# Editing an antibody Fv against a bacterial HMA domain-containing protein

The target was a bacterial HMA domain-containing protein: MAKDTFSIPNISCGHCVNTIKNELSELEGIKSVEGSPEAKTVDVEWEAPANFDKIKDTLKEINFPAA

The starting Fv, numbered sequentially along each chain, was: VH: EVQLVESGGGLVQPGGSLRLSCAASGFPISTVLMNWVRQAPGKGLEWVGEILASHAGGTTHYAESVKGRFTISRDDSKNSLYLQMNSLKTEDTAVYYCARGQSRRLLKRGKGEEYHPWGQGTTVTVSS VL: DIVMTQTPLSLSVTPGQPASISCKSSQSFEDPPLKAYFNWVLQKPGQSPQRLIYEVSNRFSGVPDRFSGSGSGTDFTLKISRVEAEDVGVYYCMQFMGPPTFGQGTKLEIK

Here is the predicted structure of the unmutated complex.
């Protein structure tokens, strides 16, 4: 089980966080996603086949690139 | 094949209750955001509420017009979404649709409307 | 809440002629901009809604190229270059940056 916190400057509201959580949750291997619109972060827990690079690529794809 | 089928609509008196069902096939509903959207007769579309994917916490959010009266839930074993409607008012009269939330990831990968289904709708009439 | 205002609310078009529908939002977000979460939706008579355009100008798969979208900031436009009989229905703009909201709809009819 891997985990990390992603800083996402493009988060502007609570519904942005919900969008990110939903998009990441569709990736195989994601175990939890929690976010803070105030801190502009998401905390992700995952295992294979998900990985750090896939999560970052997905965030970029959905227009919420990680810093 | 991805499909959503709503059921449970009917005629009910003001103050009454109904539970709508939305049976999903072709994808696990626990893995995606799901919406309820309604359309009053001769009116436009109105968002009712959502439930997030299980791994996103499975939380629900509602339009102010229904908050406290409507409850969204799902049953993963039946791959079904529910809308419990209590304290119904005449202004709740509408066709109710369930819909898979739009995924920007799928859209950027060329996955179109067939991956973002709407159901056919179920009619709720609240009338004395 | 972001209010989406459509004009016109009704449009009657001779087949083969162009049609244009405007949508104005009550506010726009800078980061990310509202355009990233802006769709056009069509509801044909007796059918469920279907999505036509995402991110202002991108057609969903299967949508004819006679449909085009444009706009930025708070002002967005859907154009149909040559209206066909199958295009009748009600067109909605929508946003999903915050709680999803829809325009009032524009009913397109053939005259």
């Amino acid at each position: 089980m891997a985990k990390d916190t992603f800083s996402i400057p493009n988060i502007s509201c609570g519904h942005c966080v919900n969008t990110i959580k939903n998009e990441l949750s569709e990736l195989e291997g994601i175990k939890s996603v929690e976010g803070s619109p105030e801190a502009k972060t998401v905390d992700v827990e995952w295992e294979a086949p998900a990985n750090f690079d896939k999560i970052k690529d997905t965030l970029k794809e959905i227009n919420f690139p990680a810093a | 094949e991805v499909q959503l089928v709503e059921s449970g609509g009917g005629l009910v008196q003001p103050g009454g209750s109904l539970r709508l069902s939305c049976a999903a096939s072709g994808f696990p509903i626990s893995t995606v955001l799901m919406n309820w959207v309604r359309q009053a007769p001769g009116k436009g579309l109105e968002w009712v509420g959502e439930i997030l994917a299980s791994h996103a916490g499975g939380t629900t959010h509602y339009a102010e017009s229904v908050k406290g009266r409507f409850t969204i839930s799902r049953d993963d074993s039946k791959n079904s979404l529910y809308l419990q409607m209590n304290s119904l008012k005449t202004e709740d009269t509408a066709v109710y649709y369930c819909a898979r939330g739009q995924s920007r990831r799928l859209l950027k990968r060329g996955k179109g409307e067939e991956y973002h289904p709407w159901g056919q709708g179920t009619t709720v009439t609240v009338s004395s | 809440d972001i209010v989406m205002t459509q004009t016109p609310l009704s449009l009657s078009v001779t087949p083969g002629q162009p049609a244009s529908i405007s949508c104005k939002s009550s506010q726009s977000f800078e980061d990310p901009p509202l355009k990233a979460y802006f769709n056009w939706v069509l509801q044909k008579p007796g059918q469920s809604p279907q999505r036509l355009i995402y991110e202002v100008s991108n057609r969903f798969s299967g949508v004819p190229d006679r449909f085009s979208g444009s706009g930025s900031g708070t002002d967005f436009t859907l154009k149909i270059s040559r209206v066909e009989a199958e295009d009748v229905g009600v067109y909605y703009c929508m946003q999903f940056m915050g709680p999803p909201t829809f325009g009032q709809g524009t009913k397109l009819e053939i005259k």

All structures and binding outcomes described here were computed predictions, and none was measured.

## 1. Light positions 35 and 36

The first candidate combined light K35L and A36Q in CDR-L1, and computed binding went up sharply. Light A36 had made no steady contact, whereas the longer glutamine hydrogen-bonded to the backbone of target I62. Neighbouring light Y37 gained a hydrogen bond to target T19. Neither residue at light 35 engaged the target, so the glutamine seemed the likelier contributor. Both edits entered the parent sequence.

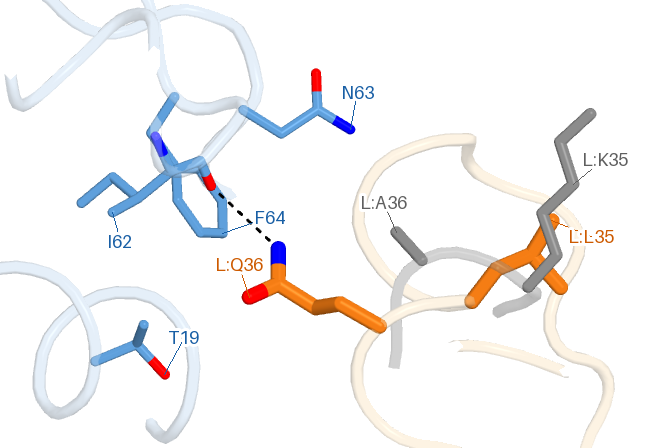
Light A36Q and K35L near target T19, I62, N63 and F64, with old side chains gray, new ones orange and target residues blue. Only one of the repeated predictions is pictured each time, with dashes for its possible hydrogen bonds; some don't hold up in repeat predictions, and the text doesn't count them.

## 2. Heavy positions 55 and 104

Heavy H55P in CDR-H2 and R104P in CDR-H3 were together predicted to be beneficial. Heavy P55 gave up the histidine's contacts with target K31 but lay against target S25 and I30, keeping the backbone hydrogen bond to target V33. Heavy P104 lost the arginine's contacts with target E61 and I62 and only grazed target E23, which now formed a salt bridge with heavy R105. Proline restricts the backbone, so better-set loops may have outweighed the lost bonds. Both edits were carried forward.

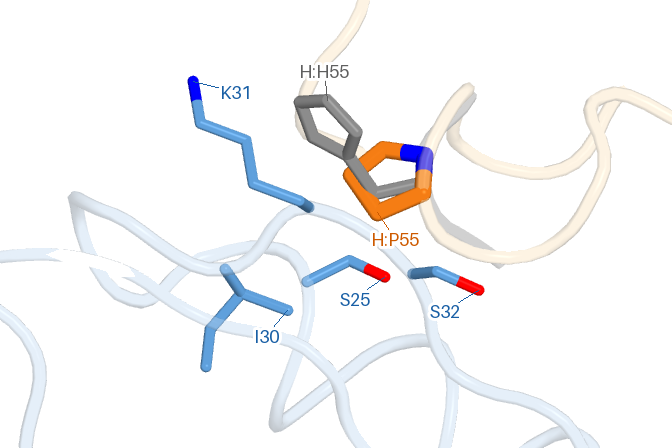
Heavy H55P beside target S25, I30, K31 and S32.

## 3. Heavy position 33 and light position 99

Pairing heavy L33D in CDR-H1 with light P99K in CDR-L3 gave a large predicted loss. The leucine had rested on target N22, which the aspartate hardly reached. The lysine lost the proline's faint touch on target H15, and light M97 let go of target H15 and T19. Charges without partners may have been costly so near the interface. The parent sequence was unchanged.

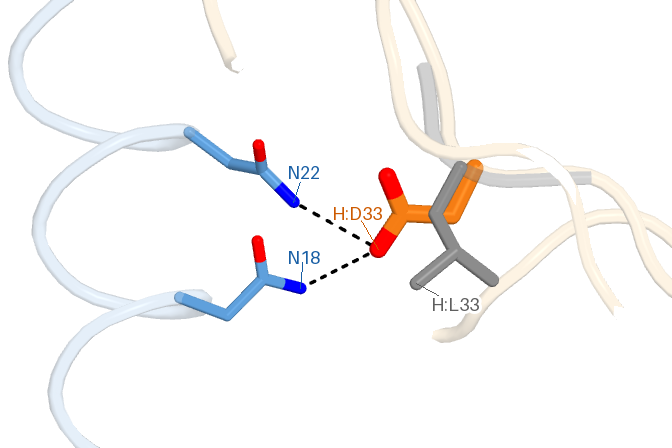
Heavy L33D near target N18 and N22, with the old binder laid onto the new pose.

## 4. Heavy positions 33 and 101

Heavy L33A, with G101A in heavy CDR-H3, was predicted to be neutral. Alanine at heavy 33 still touched target N22, and heavy 101 remained out of contact. CDR-L1 gained hydrogen bonds to target I62 and N63, while heavy R109 lost its salt bridge to target E61, so the changes may have cancelled out. Neither edit was kept.

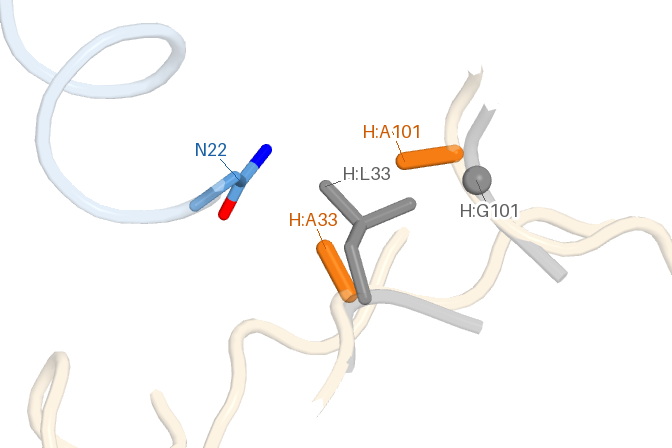
Heavy L33A and G101A around target N22.

## 5. Light positions 36, 96 and 99

With light Q36A and the CDR-L3 edits F96H and P99L, computed binding went down. Restoring alanine removed the hydrogen bond to the backbone of target I62. Light 96 made no steady contact in either form, and light L99 brushed target H15 as the proline had. The missing glutamine bond offered the simplest explanation, although light M97 also lost a bond to target T19. The candidate was dropped.

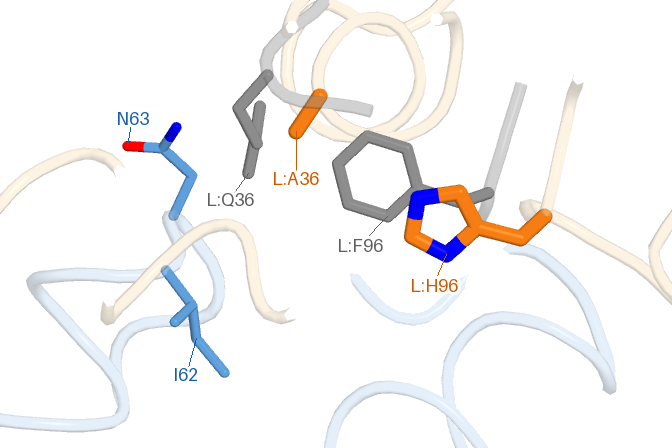
Light Q36A and F96H with target I62 and N63.

## 6. Heavy positions 33 and 55

Heavy L33I plus P55N was predicted to be deleterious. The isoleucine added contact with target N18, and its backbone bonded to target N22. The asparagine formed new hydrogen bonds to target S25 and I30. Against this, heavy A56 lost its bond to target K21 and light M97 left target H15. The contacts did not clearly explain the result, though losing proline's rigidity may have mattered. The parent sequence stood.

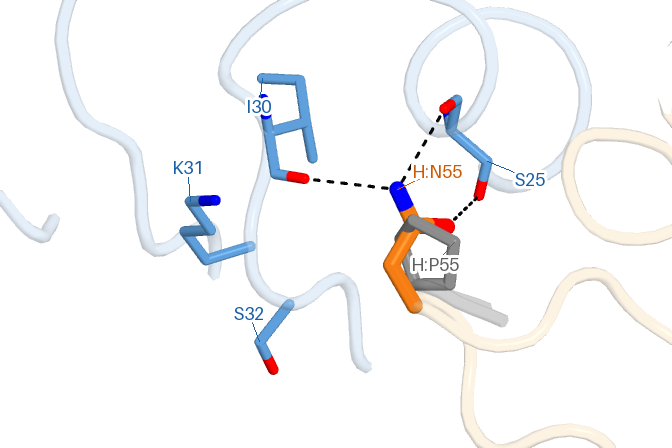
Heavy P55N beside target S25, I30, K31 and S32.

## 7. Heavy positions 33, 53 and 101

Heavy L33F, A53S and G101K, one in each heavy CDR, produced a predicted gain. Where leucine had met only target N22, the broad phenylalanine ring covered target N18, K21 and N22, and its backbone bonded to N22. The serine hydroxyl turned a glancing contact with target S25 into a hydrogen bond, and the lysine reached target N22, which glycine had not. Fuller coverage of this target helix plausibly helped, though no single edit could be credited. All three joined the parent sequence.

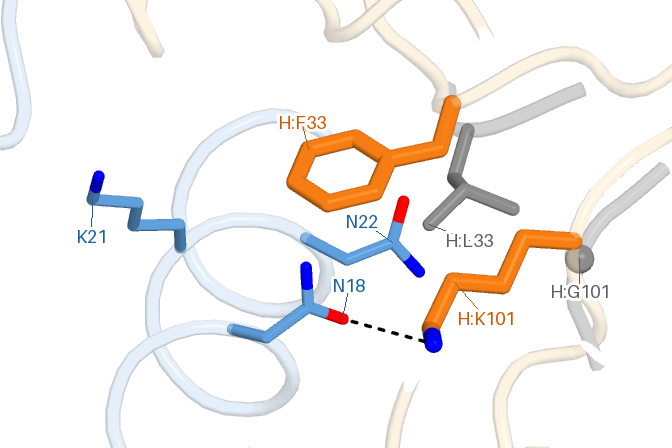
Heavy L33F and G101K with target N18, K21 and N22.

## 8. Heavy positions 55 and 104

After heavy P55E and P104N, computed binding went down steeply. Heavy P55 had contacted target S25, I30 and V33, while heavy P104 had skimmed target E23. This candidate could not be placed reliably on the target, so its contacts were unknown. Removing both prolines may have loosened the two loops. The edits were discarded.

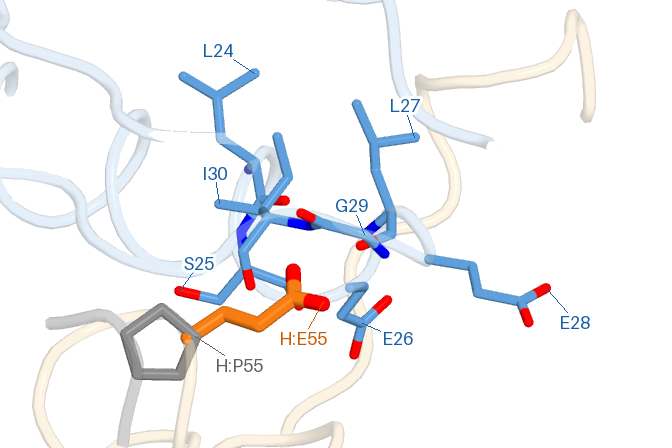
Heavy P55E near target L24 through I30, with the candidate laid onto the earlier design's pose.

## 9. Light positions 33 and 99

Light P33H in CDR-L1 and P99T left computed binding about level. Light P33 had only grazed target N63, but histidine lay against target N10, N63 and F64 and bonded to the N10 backbone. Its neighbours, light P32 and L34, lost their contacts with target N10 and F64, suggesting an exchange with little net effect. Light 99 stayed at the fringe of target H15. Neither edit was adopted.

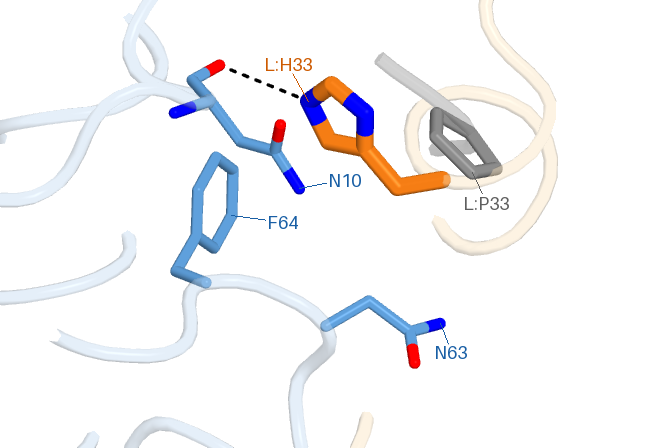
Light P33H among target N10, N63 and F64.

## 10. Heavy positions 53, 101 and 103

The combination of heavy S53A, K101G and S103R was predicted to be strongly deleterious. In CDR-H3, arginine replaced the serine's hydrogen bond to target E23 with salt bridges to target E23 and E26. However, the two reversions removed the bond to target S25 and packing against target N22, and heavy F33 lost much of its hold on the helix. The new charge pairs apparently could not compensate, and the parent sequence was retained.

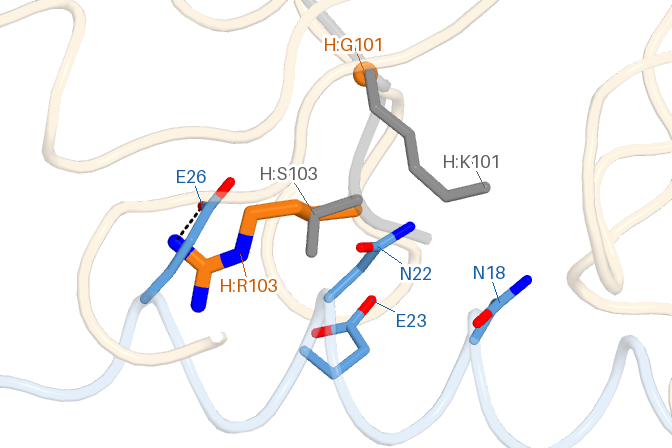
Heavy S103R and K101G with target N18, N22, E23 and E26.

## 11. Heavy position 33 and light position 99

Heavy F33Y and light P99Q brought a large predicted loss. Tyrosine kept the contacts with target N18 and N22 and added a bond to the N18 backbone, but no longer lay against target K21. Glutamine lost the proline's slight contact with target H15. The extra hydroxyl may have displaced the ring, although such small changes did not fully account for the size of the loss. Both edits were set aside.

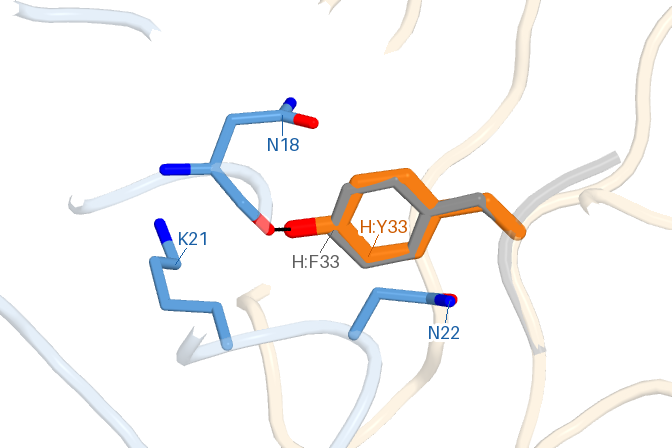
Heavy F33Y beside target N18, K21 and N22.

## 12. Heavy positions 33, 55 and 104

With heavy F33I, P55H and P104L, computed binding went far down. Isoleucine held target N22 but lost target N18 and K21. Histidine added contact with target K31, and leucine reached target I62. Meanwhile, heavy K101 left target N22 and heavy R105 lost its salt bridge to target E23. The added contacts seemed a poor substitute for the ring and both prolines, and the candidate went no further.

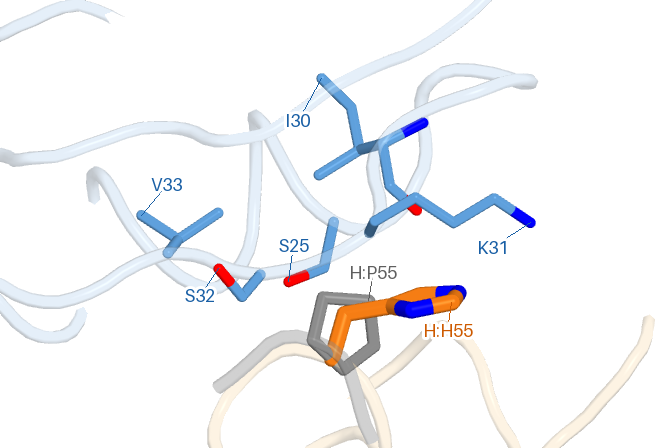
Heavy P55H with target S25 and I30 through V33.

## 13. Heavy position 52 and light positions 37 and 99

Heavy L52Q in CDR-H2, light Y37F in CDR-L1 and light P99L were jointly predicted to be beneficial. Heavy L52 had lacked a steady contact, whereas the glutamine amide hydrogen-bonded to target N18 and K21, a polar match for polar side chains. Light F37 kept the tyrosine's packing against target T19 and added the hydrophobic ring of target F64. Light D31 also gained a bond to target S12. Light 99 still only brushed target H15, making the other two edits the likelier contributors. This candidate became the parent sequence.

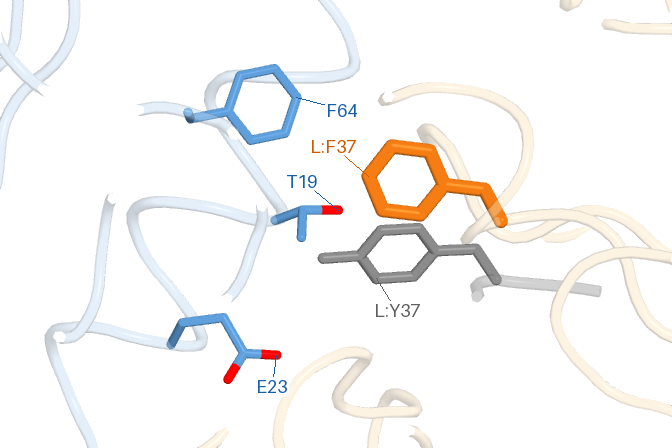
Light Y37F with target T19, E23 and F64.

## 14. Heavy position 55 and light position 36

Heavy P55H with light Q36F led to a large predicted loss. Histidine added packing and hydrogen bonds to the backbone at target I30 and K31. Phenylalanine, having no side-chain donor, lost the glutamine's bond to target I62, and nearby light P33 and F37 came away from target N63 and F64, respectively. A loosened CDR-L1, the missing proline or both could have been responsible. Neither edit was kept.

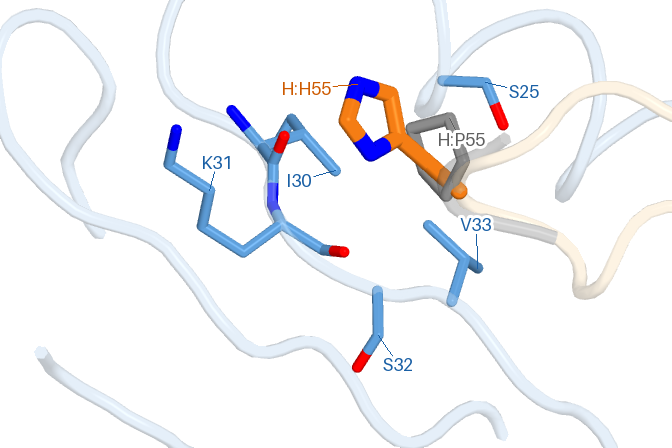
Heavy P55H near target S25, I30, K31 and V33.

## 15. Heavy positions 33 and 56 and light position 96

Heavy F33N, heavy A56S and light F96T sent computed binding sharply down. The small asparagine scarcely met target N22, where the ring had spanned a turn of helix, and heavy Q52 and K101 lost contacts with the same patch. In CDR-H2, heavy S56 stayed against target K21 and added a bond to target S25, while light T96 lost a faint touch on target T19. Removal of the heavy 33 ring was the most plausible cause. The parent sequence stayed in place.

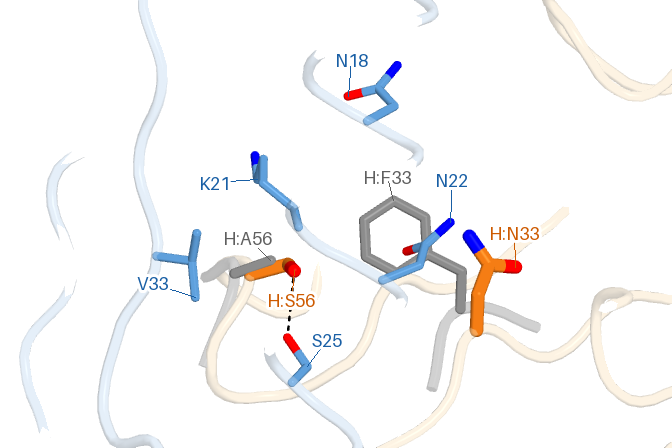
Heavy A56S and F33N with target N18, K21, N22, S25 and V33.

## 16. Heavy positions 33 and 101 and light position 36

A candidate carrying heavy F33G, heavy K101A and light Q36L was predicted to be highly deleterious. The shortened heavy residues gave up their packing across target N18, T19, K21 and N22, leaving only marginal contact with N22. Leucine touched target I62 but could not reproduce the glutamine's hydrogen bond. Losses on both chains probably contributed, and the edits were dropped.

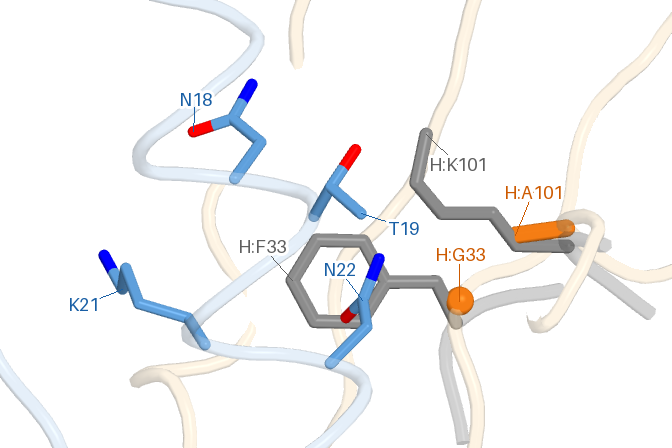
Heavy F33G and K101A with target N18, T19, K21 and N22.

## 17. Heavy positions 53 and 56

For heavy S53Q and A56E, the result was a large predicted loss. Glutamine preserved the hydrogen bond to target S25. Glutamate lost the alanine's contact with target K21 and formed no salt bridge despite the opposite charges. Between them, heavy P55 lost its packing against target S25 and its backbone bond to target V33, suggesting that the longer side chains had pushed CDR-H2 out of position. The parent sequence was unchanged.

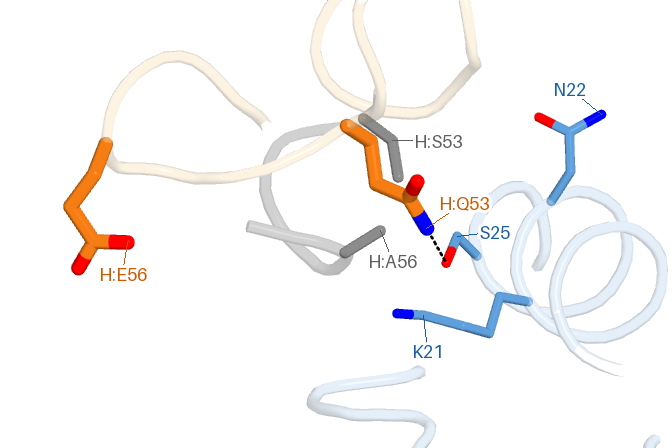
Heavy A56E and S53Q near target K21, N22 and S25, with the old binder laid onto the new pose.

## 18. Heavy positions 53 and 106 and light position 97

When heavy S53Y, heavy L106A in CDR-H3 and light M97Q in CDR-L3 were combined, computed binding went down greatly. Heavy S53 had bonded to target S25, while heavy L106 had only skimmed target E26, and light M97 target C13, H15 and C16. No dependable model of the new complex emerged, so crowding by the bulky tyrosine remained a conjecture. The candidate was discarded.

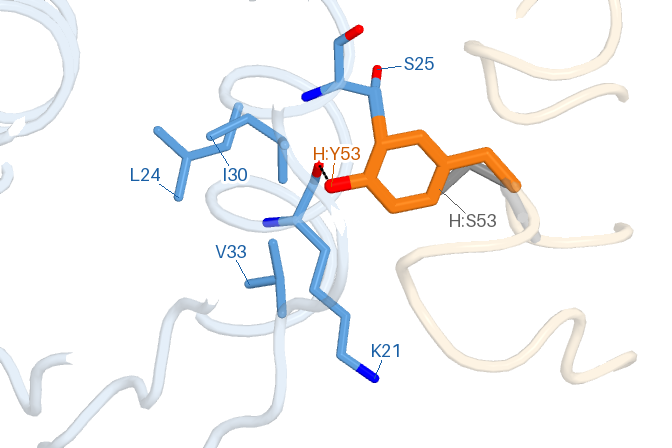
Heavy S53Y with target K21, L24, S25, I30 and V33.

## The final design and what the predictions favored

Candidate 13 was the best overall, with a large predicted gain over the starting Fv. It carried heavy L33F, L52Q, A53S, H55P, G101K and R104P, along with light K35L, A36Q, Y37F and P99L.

Its sequence was: VH: EVQLVESGGGLVQPGGSLRLSCAASGFPISTVFMNWVRQAPGKGLEWVGEIQSSPAGGTTHYAESVKGRFTISRDDSKNSLYLQMNSLKTEDTAVYYCARKQSPRLLKRGKGEEYHPWGQGTTVTVSS VL: DIVMTQTPLSLSVTPGQPASISCKSSQSFEDPPLLQFFNWVLQKPGQSPQRLIYEVSNRFSGVPDRFSGSGSGTDFTLKISRVEAEDVGVYYCMQFMGLPTFGQGTKLEIK

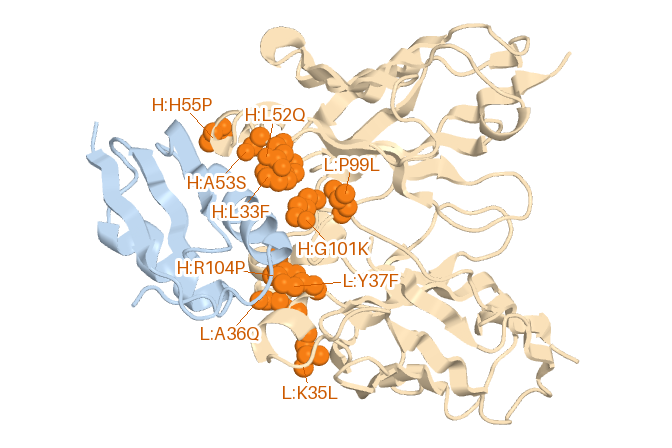
The whole final complex, with the target pale blue, the binder pale orange and side chains that differ from the start as orange spheres.

The predictions favored close coverage of the target helix from N18 to E26, although edits always came in groups and each positional preference was therefore an inference. Phenylalanine at heavy 33 spanned target N18, K21 and N22, supported by a long lysine at heavy 101 and a hydrogen-bonding glutamine at heavy 52. Small residues suited heavy 53 and 56. Proline was favored at heavy 104 and at heavy 55, whose backbone paired with target V33. Heavy R100, R105 and R109, never edited, supplied positive partners for target E23, E26 and E61.

On the light chain, the predictions favored glutamine at 36 to bond with the backbone of target I62, and phenylalanine at 37 against target T19 and F64. Light 35 and 99 made little direct contact.

The predictions disfavored candidates that replaced heavy F33, even with tyrosine, removed heavy P55, put long or bulky side chains at heavy 53 or 56, or gave up the light Q36 amide. Extra hydrogen bonds or salt bridges did not rescue computed binding when those features were lost.